User: The target is a putative restriction endonuclease domain-containing protein from unclassified Imperialibacter. The binder is an antibody Fv, with heavy chain HC and light chain LC, each numbered sequentially from its first residue.
Target sequence: MPDFIIELVSKSEYPKNLDAKMKEWINNGCRLGWLIDPFNETVTIYSPAREPEIVKGFDQNVSGGEVLPGFELDLKELKVA
Starting design: VH: QVQLVQSGAEVKKPGSSVKVSCKASGGNFRASQISWVRQAPGQGLEWMGWISAHTRATNYAQKFQGRVIITADESSNTAYMELNSLKSEDTAVYYCAKLSLIIDYERRGTFSFALAIWGQGTMVTVSS VL: DIVLTQTPLSLPVSLGDQASISCRSSQSLSDSNVINSLHWYLQKPGQSPKLLIYKASNRLSGVPDRFSGSGSGTDFTLKISRVEAEDLGVYFCSQLSSGFRTTFGAGTKLELK

Computed backbone of the complex, before any changes:
Amino acid sequence: MPDFIIELVSKSEYPKNLDAKMKEWINNGCRLGWLIDPFNETVTIYSPAREPEIVKGFDQNVSGGEVLPGFELDLKELKVA
Amino acid sequence: QVQLVQSGAEVKKPGSSVKVSCKASGGNFRASQISWVRQAPGQGLEWMGWISAHTRATNYAQKFQGRVIITADESSNTAYMELNSLKSEDTAVYYCAKLSLIIDYERRGTFSFALAIWGQGTMVTVSS
Amino acid sequence: DIVLTQTPLSLPVSLGDQASISCRSSQSLSDSNVINSLHWYLQKPGQSPKLLIYKASNRLSGVPDRFSGSGSGTDFTLKISRVEAEDLGVYFCSQLSSGFRTTFGAGTKLELK
Repeated sequence: MPDFIIELVSKSEYPKNLDAKMKEWINNGCRLGWLIDPFNETVTIYSPAREPEIVKGFDQNVSGGEVLPGFELDLKELKVA
Repeated sequence: QVQLVQSGAEVKKPGSSVKVSCKASGGNFRASQISWVRQAPGQGLEWMGWISAHTRATNYAQKFQGRVIITADESSNTAYMELNSLKSEDTAVYYCAKLSLIIDYERRGTFSFALAIWGQGTMVTVSS
Repeated sequence: DIVLTQTPLSLPVSLGDQASISCRSSQSLSDSNVINSLHWYLQKPGQSPKLLIYKASNRLSGVPDRFSGSGSGTDFTLKISRVEAEDLGVYFCSQLSSGFRTTFGAGTKLELK
């Protein structure tokens, strides 16, 4: 069982129920999830017993929190041209 | 294009310390995680640890805990690896490598984290 | 830490041969969108390692299609359908685990007979 997962929205497919998929991972014991949409420049952060948090704009970092201490993802590296 | 350029080769006596530098150009050093990996002559790759350049948080391989110190200086875009109490078995090429998120936007969001960008290596020779 | 066991450690070939390299993990690795993924590197003499295949089977841009990766769980394979001189060197499997801790296989030296 992973502690941490990422799902990425792709250019070639519209996500169907990606939110539900992320919630299923959390319900099965995953402690942190990131749903990354580089086209709308959002990251949705999933955690146990909390509502998902939406980060807008890729001119910032996303912290790994207590699950990935000290790690930050540079969203600027994810911008589509 | 991110590039990692390391300091030059060093010859050291047993019991001394070495500090290898890894300067990044291009990209965003502040948001980078830099790993150090060594390779003794004729041997495989051995991960030593990583640092988050901004937060300065570190994660060390158990084998090197207590002997290695990894640091970073945001103002110079440089990471450092210091290895103390050197022994002859520490003779190796020391690499820095940047953790990269590899993304295929064209196919179903295929992606992974991997050490994709490597410095040229720094030979450290420990001899009496 | 996760132990990666590569076989063989040395693989002598003739140019044009098919080559097959195995990597076995001490714990099951995911082939989904998680960090516990299996990667393959080639290190040519005097050079830094270069990533060839990420997440078991995905070739990086510019990697020839004669390279193919397969496997899941604990057993992974890298195949080269027709070995060329530029393919000679040492191949490493690798994985990142929780906390982005990295482990490597011991390497397989692909060399001419």
How does this design sit on the target?

Reply: It covers the target's strand around Phe4 to Leu8, the loop from Val67 to Phe71 and the strand that follows. In the model, HC Trp50, Leu99 and Phe113 pack on the target's Phe71, while HC Phe111 lies along target Ile6, Glu7 and Leu8. HC Leu101 and Ile103 rest on target Leu78. Polar contacts ring this greasy middle: HC Asn28 hydrogen-bonds to target Asp74, HC Arg108 forms a salt bridge with target Glu13, and LC Asn33 hydrogen-bonds to target Glu7. LC Phe100 packs on target Leu68 and Phe71. These structures are computed, and so is every verdict on whether a change helps, hurts or leaves binding alone; nothing here is a laboratory measurement. This design is the first reference.

User: Take tyrosine in place of HC Trp50 together with valine in place of LC Phe100. What happens?

Reply: Predicted affinity stays about level, so the reference is kept. HC Trp50 gives up its packing on target Phe71, but Tyr50 hydrogen-bonds to the backbone of target Pro69. LC Val100 has no steady contact where Phe100 packed on Leu68 and Phe71. The new polar contact may offset some lost aromatic packing, though the whole pose also shifts and the two changes cannot be separated.

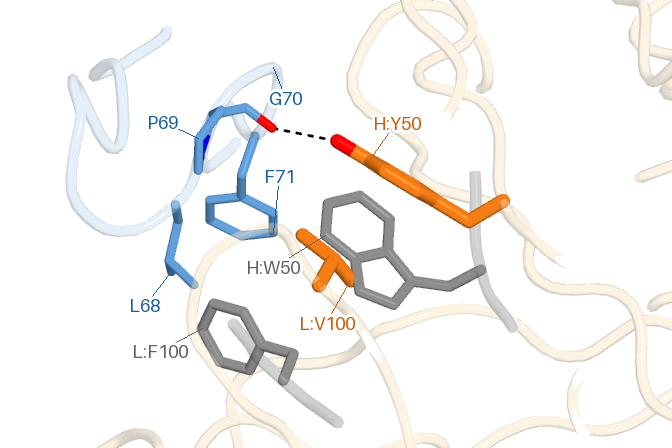
Tyrosine in place of HC Trp50 and valine in place of LC Phe100, with the old side chains gray, the new ones orange and target Leu68, Pro69, Gly70 and Phe71 blue. Here and below, any dashes link polar atoms that lie close in one sampled model; some don't hold up in repeat predictions, and the text doesn't count them.

User: What about glycine in place of HC Arg56?

Reply: This change is predicted to be tolerated, with binding about the same and the reference unchanged. Neither Arg56 nor Gly56 has a steady contact with the target, which probably explains why losing a large, charged side chain matters so little. A few neighboring contacts fade, including HC Ala57 on target Gly70, without a visible cost.

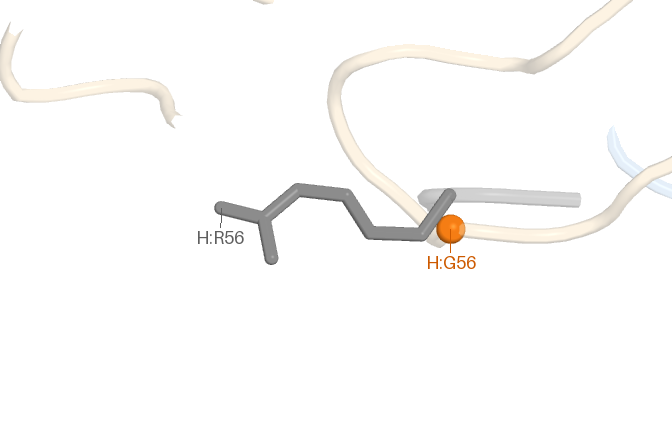
Glycine in place of HC Arg56, where no target residue is close enough to be drawn.

User: Now arginine in place of HC His54, with leucine in place of HC Ile103?

Reply: Predicted affinity rises, and this variant becomes the reference. HC His54 only grazes target Glu72, whereas Arg54 packs on it and forms a salt bridge, a natural match of opposite charges. HC Leu103 keeps the packing on target Leu78 and adds Leu8. The pose shifts as well, and HC Trp50 now reaches target Pro69 and Gly70. The gain belongs to the pair; neither change can claim it alone.

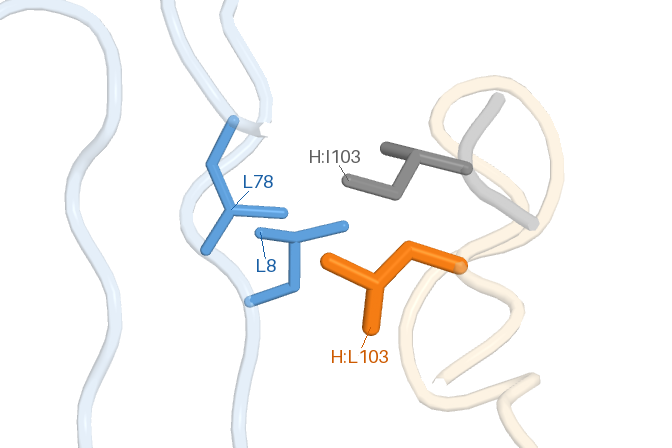
Leucine in place of HC Ile103, beside target Leu8 and Leu78.

User: On that reference, how does proline in place of LC Ile35 do?

Reply: It is predicted to strengthen binding, and it is carried forward. LC Ile35 packs on target Leu68; Pro35 packs on target Phe4 instead. One hydrophobic contact replaces another, so the contacts alone don't explain the gain. As the only change made, though, proline gets the credit.

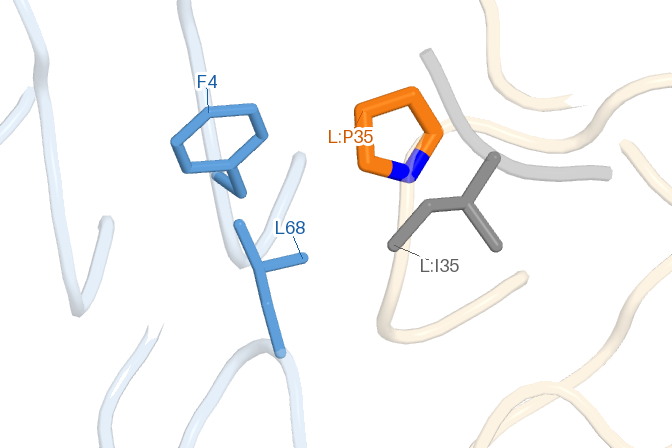
Proline in place of LC Ile35, near target Phe4 and Leu68.

User: Next, histidine in place of HC Asn28 and phenylalanine in place of HC Leu101?

Reply: Computed binding goes down, and the reference stands. HC Asn28 hydrogen-bonds to target Asn61 and Asp74, while His28 has only faint contact with the target there. HC Phe101 keeps Leu101's packing on target Ile6 and Phe71 and adds Leu73, yet neighboring HC Leu103 and Phe111 each lose a contact. The larger ring may crowd them, but the pair leaves the cause open.

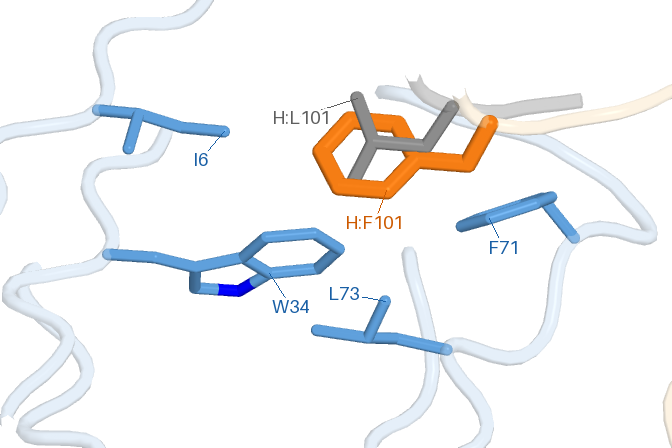
Phenylalanine in place of HC Leu101, with target Ile6, Trp34, Phe71 and Leu73.

User: And isoleucine in place of HC Leu103, with tyrosine in place of LC Gly99?

Reply: The pair is predicted to weaken binding, so it is not kept. HC Leu103 packs on target Ile6 in the reference; Ile103 packs on Leu8 instead. LC Gly99 has little contact with target Pro69, and Tyr99 packs on it properly. That extra aromatic contact doesn't rescue the variant, and the contacts don't show which change does the harm.

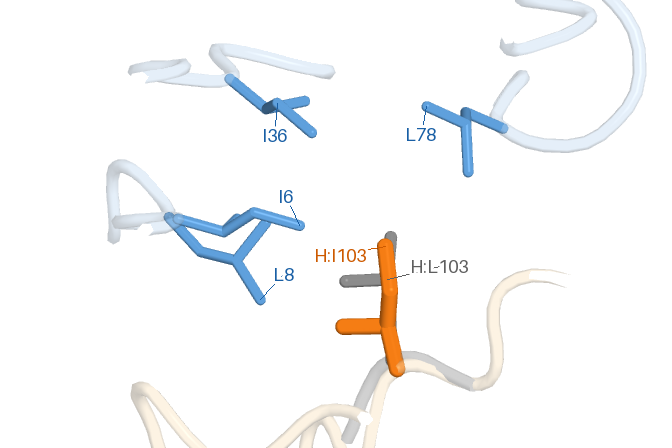
Isoleucine in place of HC Leu103, near target Ile6, Leu8, Ile36 and Leu78.

User: Suppose glutamine replaces HC Leu99 and alanine replaces HC Leu103?

Reply: Predicted affinity falls sharply, and the reference remains. HC Gln99 still packs on target Phe71, as Leu99 does, but it is polar. HC Ala103 just brushes target Leu8, where Leu103 packs on Ile6. The likely reason is a loss of hydrophobic surface across the pair. The pose shifts too, and a new salt bridge from HC Lys98 to target Glu77 doesn't make up for it.

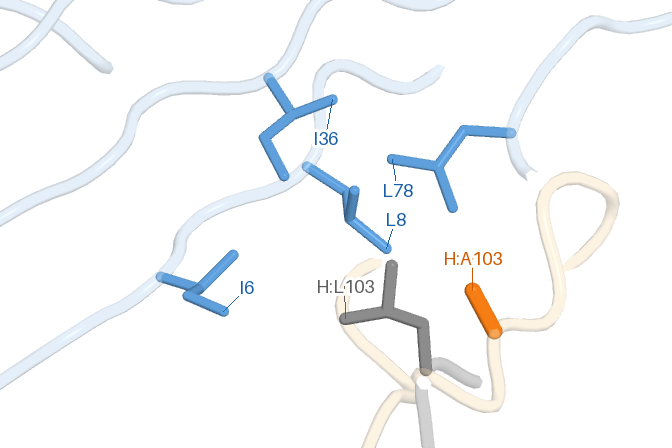
Alanine in place of HC Leu103, with target Ile6, Leu8, Ile36 and Leu78.

User: How about leucine in place of HC Ala31 and tryptophan in place of LC Asn33?

Reply: Together they are predicted to improve binding, and the variant becomes the reference. HC Ala31 makes only slight contact with target Asn61, Glu72 and Asp74; the larger Leu31 packs on all three. LC Asn33 scarcely meets target Asp3, but Trp33 packs on Asp3 and Leu68, and its side chain hydrogen-bonds to the backbone of Val67. The backbone of LC residue 33 also pairs with that of target Asp3 and Phe4. HC Asn28 loses its contacts with Asn61 and Asp74, a cost the new ones seem to outweigh. The two changes share the credit.

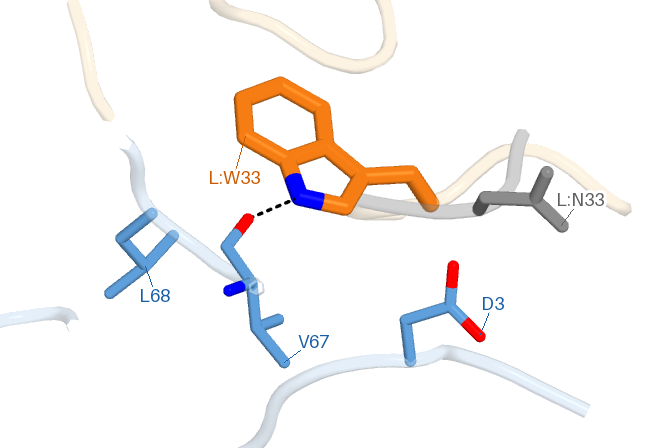
Tryptophan in place of LC Asn33, with target Asp3, Val67 and Leu68.

User: From there, leucine in place of HC Ser52 and lysine in place of LC Trp33?

Reply: Computed binding drops heavily, and the reference holds. HC Leu52 keeps Ser52's packing on target Gly70 and adds Glu72. LC Lys33, however, loses nearly everything Trp33 has, keeping only a light touch on target Asp3. The loss of that broad aromatic contact is a plausible reason, although HC Leu52 may contribute.

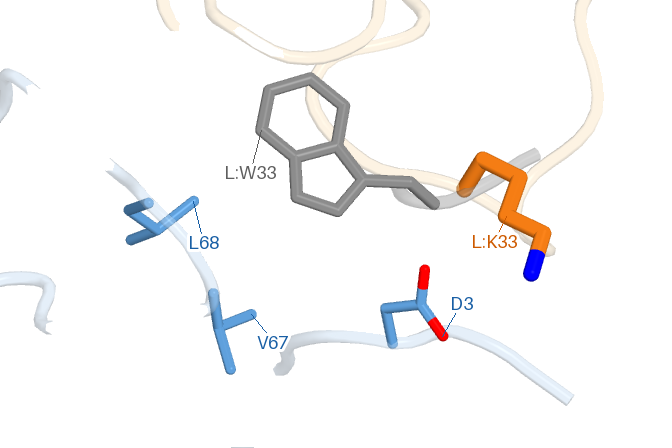
Lysine in place of LC Trp33, near target Asp3, Val67 and Leu68.

User: What does phenylalanine in place of HC Leu103 do by itself?

Reply: It is predicted to impair binding, so Leu103 stays. HC Phe103 holds the packing on target Ile6 and gains Leu8, so the listed contacts look richer, not poorer. They don't explain the fall; the bulkier ring may simply fit less well.

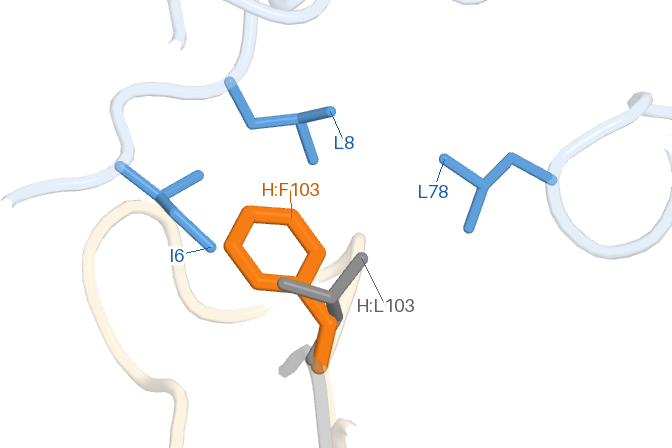
Phenylalanine in place of HC Leu103, with target Ile6, Leu8 and Leu78.

User: And glutamate in place of HC Leu99, with lysine in place of HC Leu101?

Reply: The pair is predicted to be severely damaging, and the reference is unchanged. HC Leu99 packs on target Phe71, and Leu101 on Ile6 and Phe71. For the variant, the model cannot place the binder reliably, so no new contacts can be read. Putting charges into a hydrophobic patch is the probable trouble, but the two cannot be judged apart.

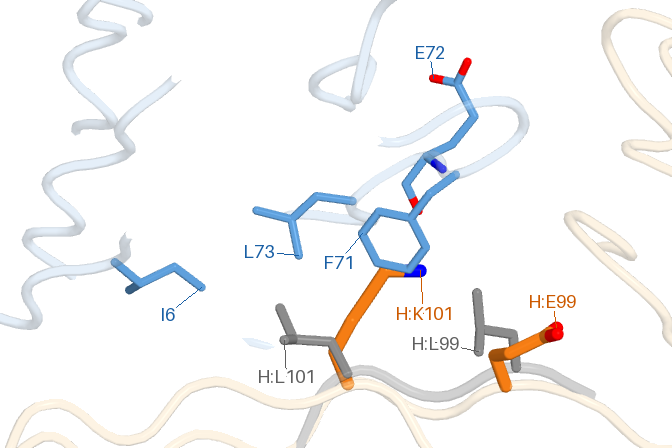
Glutamate in place of HC Leu99 and lysine in place of HC Leu101, laid onto the earlier design's pose beside target Ile6, Phe71, Glu72 and Leu73.

User: Consider glutamate in place of HC Arg54 and arginine in place of HC Tyr105.

Reply: Predicted affinity barely moves, and the reference is retained. HC Glu54 still packs on target Glu72 but cannot form Arg54's salt bridge, since both now carry negative charge. HC Arg105 keeps Tyr105's packing on target Leu8, adds Leu78 and hydrogen-bonds to that residue's backbone. A gain at 105 may be masking a loss at 54.

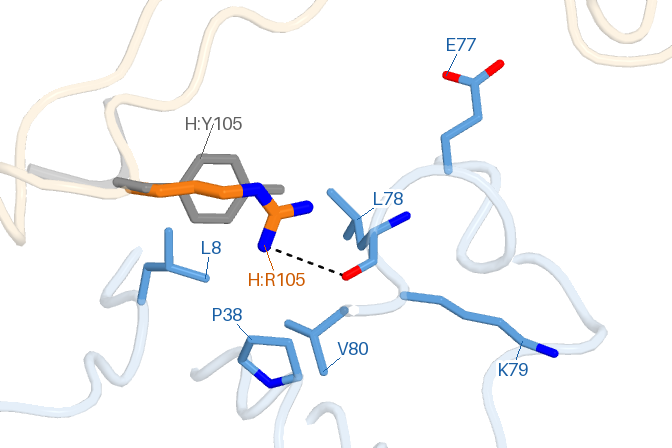
Arginine in place of HC Tyr105, with target Leu8, Pro38, Glu77, Leu78, Lys79 and Val80.

User: Does isoleucine work in place of HC Trp50?

Reply: No: this single change is predicted to weaken binding greatly, and Trp50 stays. It packs on target Pro69 and Gly70, whereas Ile50 has no steady contact. HC Gln33 and Ser52 pick up hydrogen bonds to the backbone of target Gly70, but they don't compensate. Isoleucine is probably too small, and lacks the aromatic face, to fill tryptophan's place.

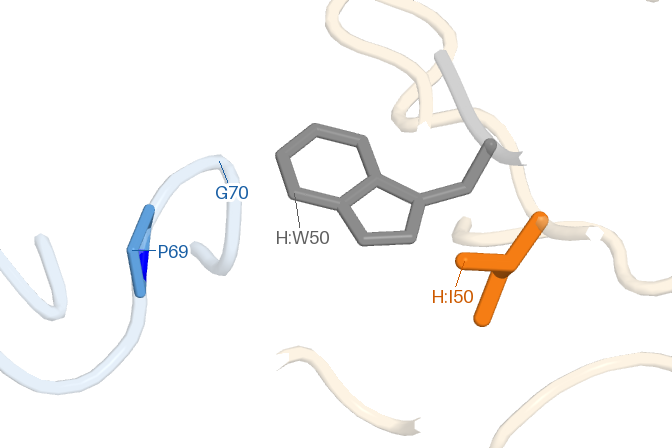
Isoleucine in place of HC Trp50, near target Pro69 and Gly70.

User: Then isoleucine in place of HC Phe111, plus lysine in place of LC Ser32?

Reply: Predicted affinity again falls steeply, so neither change is adopted. HC Phe111 packs on target Phe4, Ile5 and Ile6; Ile111 moves to Ile6, Glu7 and Leu8. LC Ser32 only grazes target Pro2, while Lys32 packs on Trp25. The pose shifts, and HC Leu101 and Leu103 lose hydrophobic contacts. Losing the aromatic ring may matter, but the lysine is not cleared.

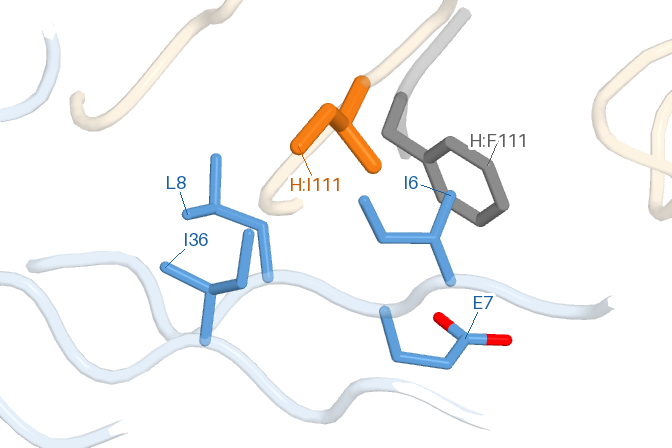
Isoleucine in place of HC Phe111, with the old binder laid onto the new pose near target Ile6, Glu7, Leu8 and Ile36.

User: And isoleucine in place of HC Phe113, with arginine in place of LC Trp33?

Reply: This variant is predicted to be highly damaging, and the reference survives. HC Ile113 keeps target Leu68 and Phe71 but loses Phe4. LC Arg33 packs on target Pro2, giving up Trp33's contacts with Asp3, Phe4, Val67 and Leu68. Smaller hydrophobic and aromatic surfaces on both chains are a reasonable explanation, with the blame unassigned.

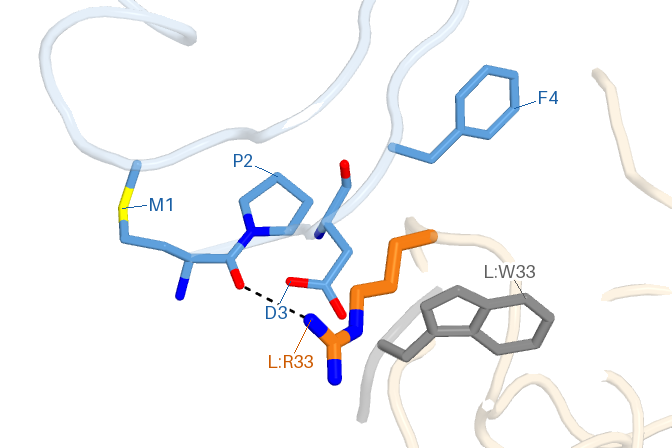
Arginine in place of LC Trp33, with the old binder laid onto the new pose near target Met1, Pro2, Asp3 and Phe4.

User: Which design is best overall?

Reply: The reference carrying HC Leu31, Arg54 and Leu103 with LC Trp33 and Pro35 is the best of all, and its predicted affinity is far above the starting design's.
Final design: VH: QVQLVQSGAEVKKPGSSVKVSCKASGGNFRLSQISWVRQAPGQGLEWMGWISARTRATNYAQKFQGRVIITADESSNTAYMELNSLKSEDTAVYYCAKLSLILDYERRGTFSFALAIWGQGTMVTVSS VL: DIVLTQTPLSLPVSLGDQASISCRSSQSLSDSWVPNSLHWYLQKPGQSPKLLIYKASNRLSGVPDRFSGSGSGTDFTLKISRVEAEDLGVYFCSQLSSGFRTTFGAGTKLELK

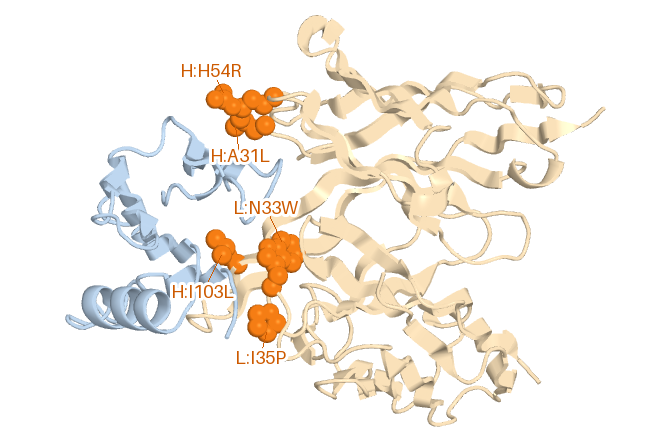
The whole final complex, with the target pale blue, the binder pale orange and the side chains that differ from the start as orange spheres.

User: So what does this target want from a binder?

Reply: The predictions favor a hydrophobic center with well-chosen polar contacts at its edge. HC 99 and 101 face target Phe71 and Ile6, and leucine serves at both; charges there, tried as a pair, look ruinous. HC 103 favors leucine: phenylalanine alone is worse, and isoleucine and alanine did poorly in company.

Large aromatics matter too. HC Trp50 should not shrink to isoleucine, though tyrosine was tolerated in an earlier pose alongside another change. Phenylalanine looks best at HC 111 and 113, where isoleucine appeared only in damaging pairs. At LC 33, tryptophan suits the target's Asp3 to Phe4 edge and Leu68, while lysine and arginine each came with a steep predicted loss, never tested alone. LC Pro35 is helpful in its own right.

At the rim, HC Leu31 and Arg54 both arrived in improved pairs. Arg54 suits target Glu72 by charge, but its worth is uncertain, since glutamate there, paired with a change at HC 105, made no difference. HC 56 appears free to vary. Above all, avoid burying charge in the center or trimming its large side chains, and don't assume that an added contact means stronger predicted binding.